# A helical minibinder against an archaeal DUF1801 protein

A tryptophan on one of the target's helices was the landmark of this site, with aliphatic side chains and a pair of glutamates nearby. The target was a DUF1801 domain-containing protein from a Candidatus Poseidoniales archaeon, and the binder had 69 residues.

Target sequence: MVGRSPDCATVERMVHADRRPRRVMANLKKVQSGESIDEWMDRIPQPQQASLRWLRSLLHGVEGLHETVKWAHPCYAYNGLDLFSLTWSKGHVNLQLWKGIHLENPFGVVEGTGKEARHIKVKNGQPRPEEAVITAIGSTVAMVDSGEA

Starting binder: MSEEEMLRRIREEVERQARENPRLRRAVERMSPEELEALLRRIARIYHRAGSKSVSGPAPVGIILAARR

Modelled complex:
Amino acid sequence: MVGRSPDCATVERMVHADRRPRRVMANLKKVQSGESIDEWMDRIPQPQQASLRWLRSLLHGVEGLHETVKWAHPCYAYNGLDLFSLTWSKGHVNLQLWKGIHLENPFGVVEGTGKEARHIKVKNGQPRPEEAVITAIGSTVAMVDSGEA
Amino acid sequence: MSEEEMLRRIREEVERQARENPRLRRAVERMSPEELEALLRRIARIYHRAGSKSVSGPAPVGIILAARR
């Protein structure tokens, strides 16, 4: 288990006080200082990289989503609201749904116990949960659009 | 499948289901034609970017029902 992240449940912050310390306690799952999202993506092992590229492509298809690095991960904001982010682990990748508590879960794949945040796992070696992911992305944006009034 | 073909199929399927689903019909009727079309185009683009070979899944209906009434 590598260090921990300051983000929600899925981001790790490196460490312990260990000084162990032949290296800075960088969590290599995180975007590093000075690293672009493309550079981060290029060094991720397969099959997680392919799954992340797939998720990223869907998010890029949503007009009005702004892609940046926040909390050391790709983050996607719409009308000034952070809605999604991408993270990865040894066995899967996550689509983070920062407003996920508001989503119905008809496919049973929206997970998480945070106050508002949820996630969908795209597990290595398993079929992609395409309809669930499309529904979550589209429903989140549709709710923000309609709730802006 | 092209984005425009996906849009056409999604529109047809939503129209078909709205005849049999009162909740969907009400949601569709509350939108202007321009609002509905914009939402259907968003859905079609997401499917297209996913590399989907079909748009017959439940996502379009679920997304429309998620839009505020």

All structures and outcomes here came from a structure prediction model rather than measurement, and real binding may differ. Each trial made one replacement in the reference, the best design up to that point.

## The patch around target Glu130, Glu131 and Ile134

The first trial, Ser52→Phe in the loop after binder helix 3, underperformed the starting design by a wide margin in silico. The serine had hydrogen-bonded to target Glu130, whereas the variant could not be placed reliably. A phenyl ring cannot supply that bond and was probably a poor neighbor for a carboxylate.

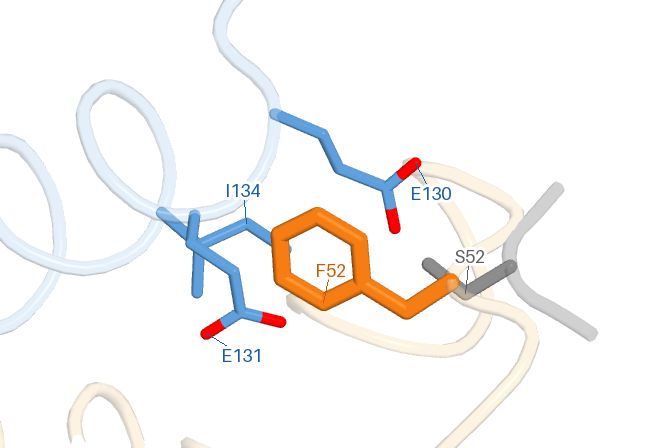
Ser52→Phe overlaid on the reference pose near Glu130, Glu131 and Ile134, with the old side chain gray, the new one orange and target residues blue. Only one of the repeated predictions is pictured each time, with dashes for its possible hydrogen bonds; the discussion ignores those that don't recur across predictions.

Ile46→Val, in helix 3, also underperformed heavily. The isoleucine had nestled against target Leu58, Val62 and Ile134, and with valine the binding mode became uncertain. Losing just a methyl group may have left this hydrophobic cluster underfilled.

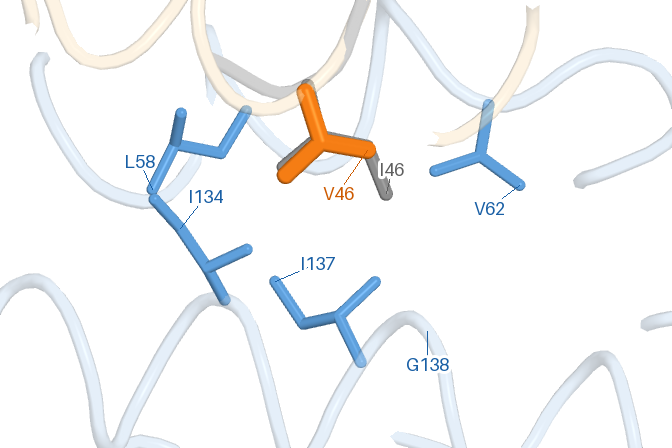
Ile46→Val among target Leu58, Val62 and Ile134.

With Ala59→Tyr in helix 4, the design fell far below the reference. The alanine had rested on target Ile134 and Thr135, its backbone hydrogen-bonded to Glu131. No dependable pose emerged for tyrosine, whose ring was probably too large for so close an approach.

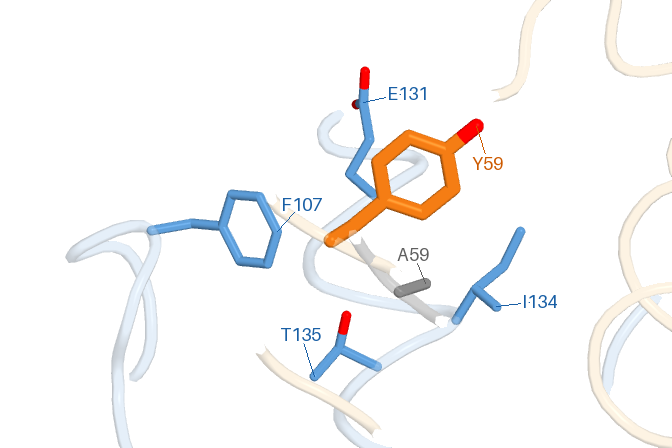
Ala59→Tyr near target Glu131, Ile134 and Thr135.

Back in helix 3, Tyr47→Thr underperformed markedly. The tyrosine had lain against target Glu131 and Ile134 and hydrogen-bonded to the glutamate, but threonine retained only Ile134. Binder Arg49 also lost its backbone hydrogen bond to target Ser57, and binder Ala50 left Glu130. Threonine's hydroxyl apparently lacked the reach.

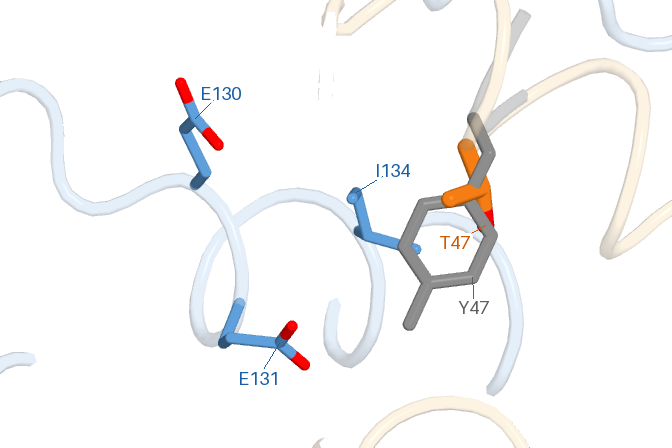
Tyr47→Thr beside target Glu130, Glu131 and Ile134.

Tyr47→Trp likewise underperformed by a long way. The tyrosine's contacts gave way to an unreliable model of the complex. With threonine, this suggested that neither a hydroxyl nor an aromatic ring sufficed, and that tyrosine's placement of one on the other mattered.

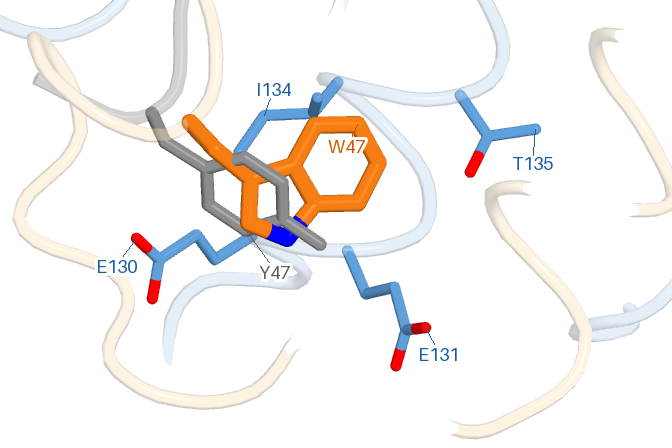
Tyr47→Trp near target Glu131, Ile134 and Thr135.

## Helix 4 along the target's C-terminal helix

Ile63→Gln underperformed severely in silico. Isoleucine had covered target Ile134, Thr135 and Gly138, while glutamine touched Pro106 and Thr135. Binder Ile64 picked up Thr135, but Tyr47 lost its hold on Glu131 and Arg49 its backbone bond to Ser57. A polar amide on this largely apolar patch seemed to shift the binder's seating.

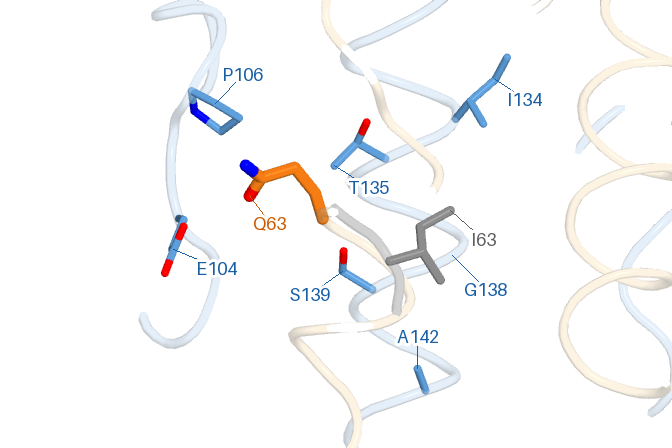
Ile63→Gln near target Pro106, Ile134, Thr135 and Gly138.

A turn further along, Ala67→Phe greatly underperformed the reference. The alanine had only grazed target Ala142 and Ser146, yet the variant found no convincing pose. Such light contact may have reflected a narrow gap rather than spare room.

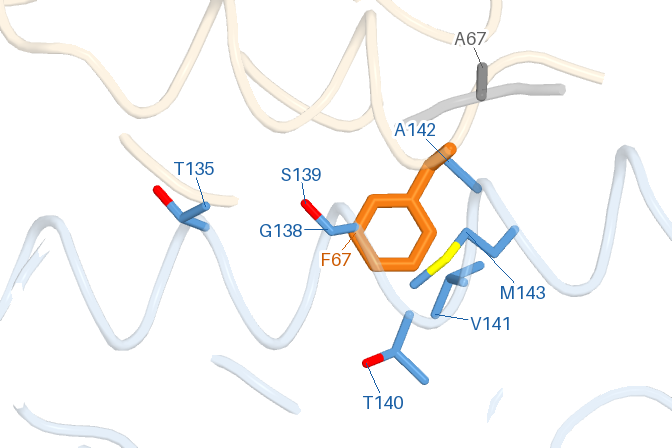
Ala67→Phe overlaid on the reference pose, by target Gly138, Ser139 and Ala142.

The trial of Ala67→Ile ended far below the reference too. Again the alanine's light touch was exchanged for an uncertain placement, suggesting that even a smaller, nonaromatic group crowded the target helix.

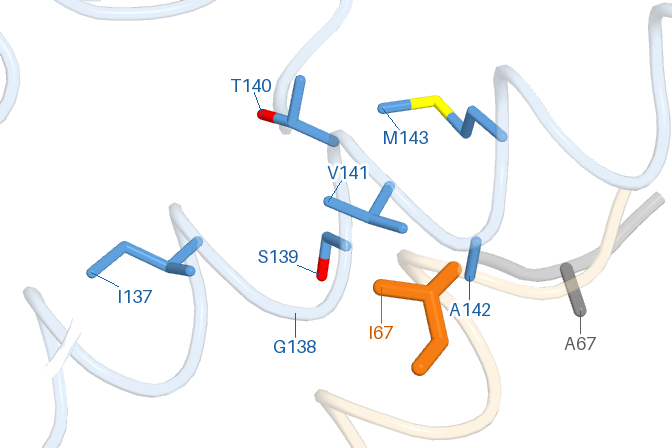
Ala67→Ile overlaid on the reference pose, near target Ser139, Ala142 and Met143.

## Beside target Trp54

Ala50→Lys, at the end of helix 3, underperformed sharply. The alanine had tucked against target Trp54, Leu58 and Glu130, with a backbone hydrogen bond to the tryptophan. Lysine might have paired with Glu130, but no trustworthy complex resulted. A long, charged chain probably could not fit where the methyl had sat.

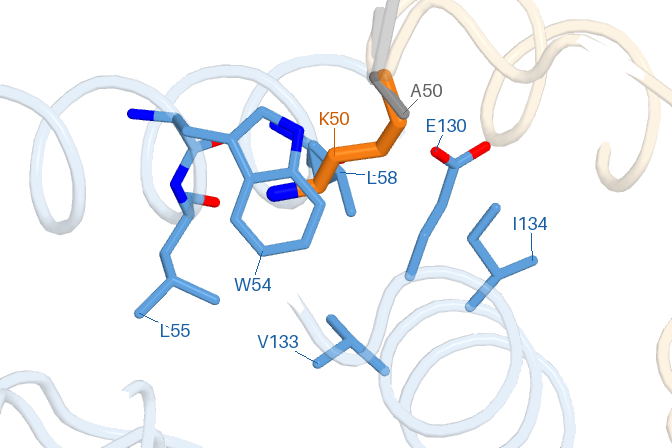
Ala50→Lys overlaid on the reference pose, among target Trp54, Leu58 and Glu130.

## The C-terminal half of helix 4

Arg68→Lys outperformed the reference by a large margin in silico and was carried forward. Arginine had made a backbone hydrogen bond to target Ser146, which lysine merely brushed, so this residue's own contacts did not explain the gain. In the new reference, binder Ala67 made a backbone bond to Ser146 instead, hinting that the helix end had settled differently.

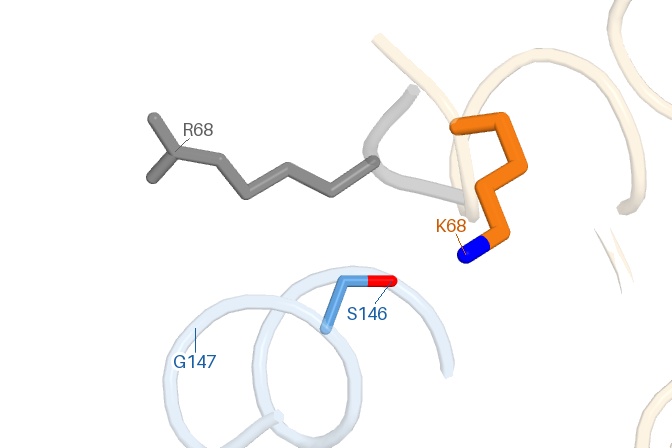
Arg68→Lys beside target Ser146 and Gly147.

Against this Lys68 reference, Ala67→Val underperformed badly. In place of the alanine's backbone bond to Ser146 came a pose too uncertain to interpret. All the larger residues tried here had fared alike, consistent with a tight space, although valine and isoleucine are also poorer helix formers than alanine.

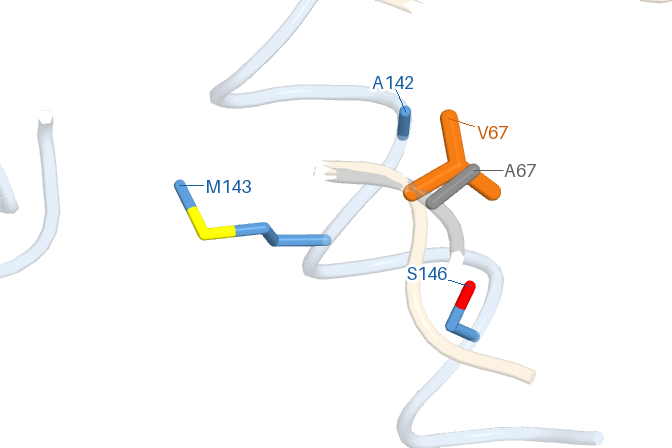
Ala67→Val overlaid on the reference pose, near target Ala142, Met143 and Ser146.

Ile63→Leu, though chemically conservative, underperformed by a wide margin. Isoleucine had fitted over target Ile134, Thr135 and Gly138, but its isomer yielded no reliable arrangement. Taken with the glutamine result, this implied that the position needed isoleucine's branching and that hydrophobicity alone was insufficient.

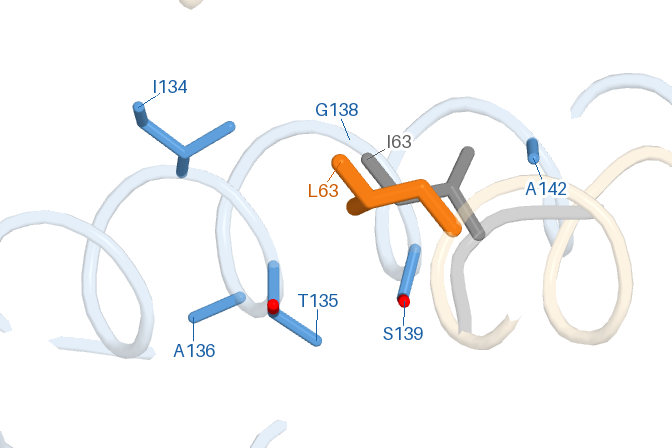
Ile63→Leu overlaid on the reference pose, near target Ile134, Thr135 and Gly138.

## The flank toward the target's Phe107 loop

Gly62→Leu, in helix 4, clearly outperformed the reference in silico and joined Lys68 in the new one. Glycine had scarcely reached target Ser139, whereas leucine lay against Phe107 and Thr135, and binder Ile63 gained contact with Ser139. The leucine probably filled a vacant hydrophobic space, and may also have steadied the helix.

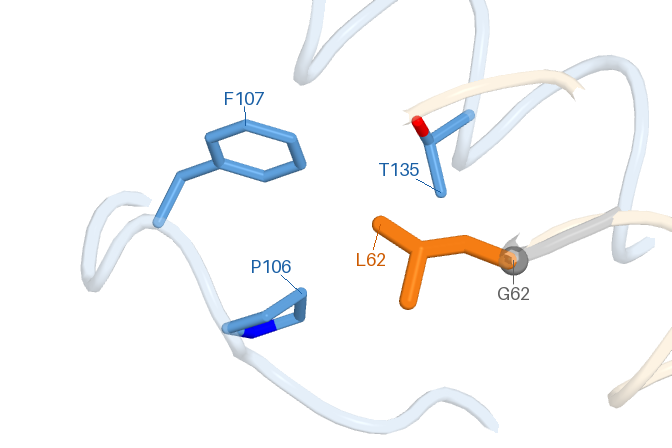
Gly62→Leu beside target Pro106, Phe107 and Thr135.

Ala59→Ile underperformed that design heavily. Isoleucine touched target Glu131 but gave up the alanine's backbone bond to it, along with the contacts to Ile134 and Thr135. Binder Ile46 also parted from Leu58, and Tyr47 from Glu131. As with tyrosine here, bulk was the likely problem, apparently propping the surfaces apart.

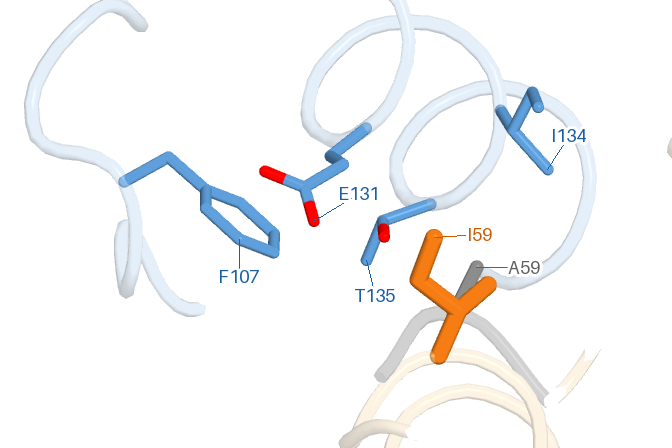
Ala59→Ile near target Phe107, Glu131, Ile134 and Thr135.

Ala66→Gln performed about as well as the reference and was not kept. Alanine had contacted target Ser139 and Met143, and glutamine held only Ser139. Binder Leu62 gained Pro106 while Ile63 lost Ile134, changes that may have offset each other.

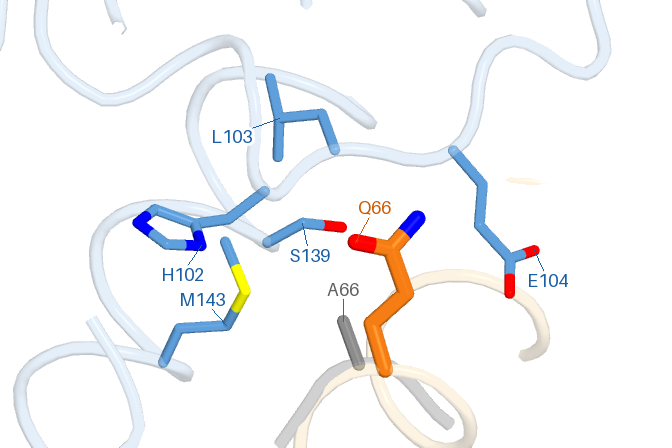
Ala66→Gln near target Glu104, Ser139 and Met143.

With Gly57→Pro, in the loop before helix 4, the design underperformed substantially. Glycine had just skimmed target Glu131, and proline made no lasting contact, although binder Ala50 regained Glu130. The contacts explained little, but proline may have denied the loop a conformation open to glycine.

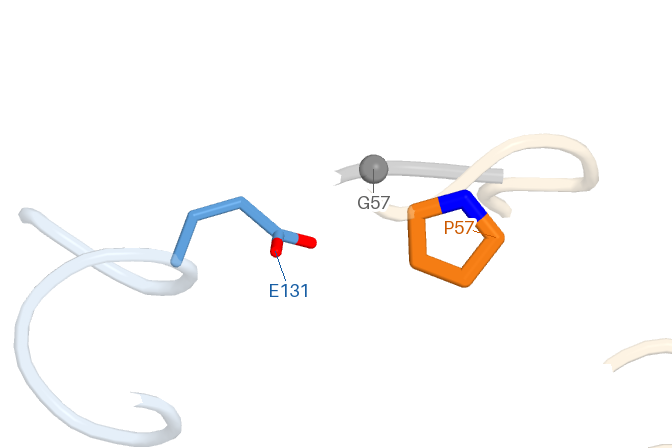
Gly57→Pro beside target Glu131.

## The interface as a whole

The best design carried Arg68→Lys and Gly62→Leu. It far outperformed the start in silico, and its interface was predicted with confidence.

Final binder: MSEEEMLRRIREEVERQARENPRLRRAVERMSPEELEALLRRIARIYHRAGSKSVSGPAPVLIILAAKR

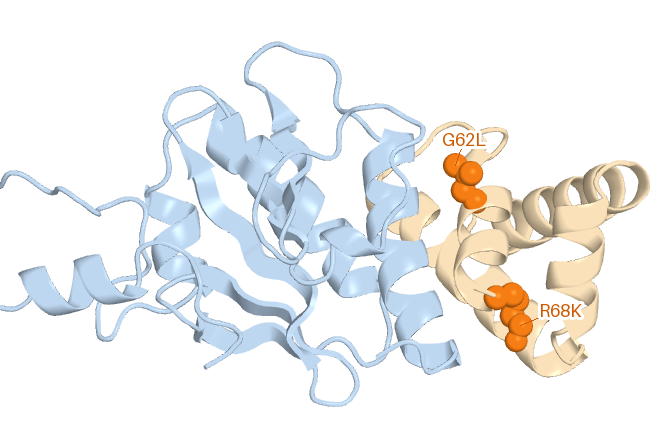
The final complex, with the target pale blue, the binder pale orange and the side chains that differ from the start as orange spheres.

The predictions favored a closely fitted hydrophobic center: binder Ile46 against target Leu58, Val62 and Ile134, Ile63 along the helix from Ile134 to Ser139, and Leu62 reaching Phe107. Alanine was preferred at binder positions 50, 59 and 67, where the backbone hydrogen-bonded to target Trp54, Glu131 and Ser146, respectively.

Around that center, the models favored hydrogen-bond donors for the target's glutamates, with Tyr47 serving Glu131 and Ser52 serving Glu130. Lysine was preferred to arginine at position 68, and position 66 tolerated glutamine. Binder Arg42 engaged target Tyr78, Val141 and Asp145, Arg49 bonded to Ser57, and Arg69 formed a salt bridge with Glu104, though no trial tested these arginines.

The predictions argued against adding bulk where the backbone approached the target, reshaping either central isoleucine, removing the donors to the glutamates, or putting proline at position 57. Added size was favored only at position 62, beside target Phe107.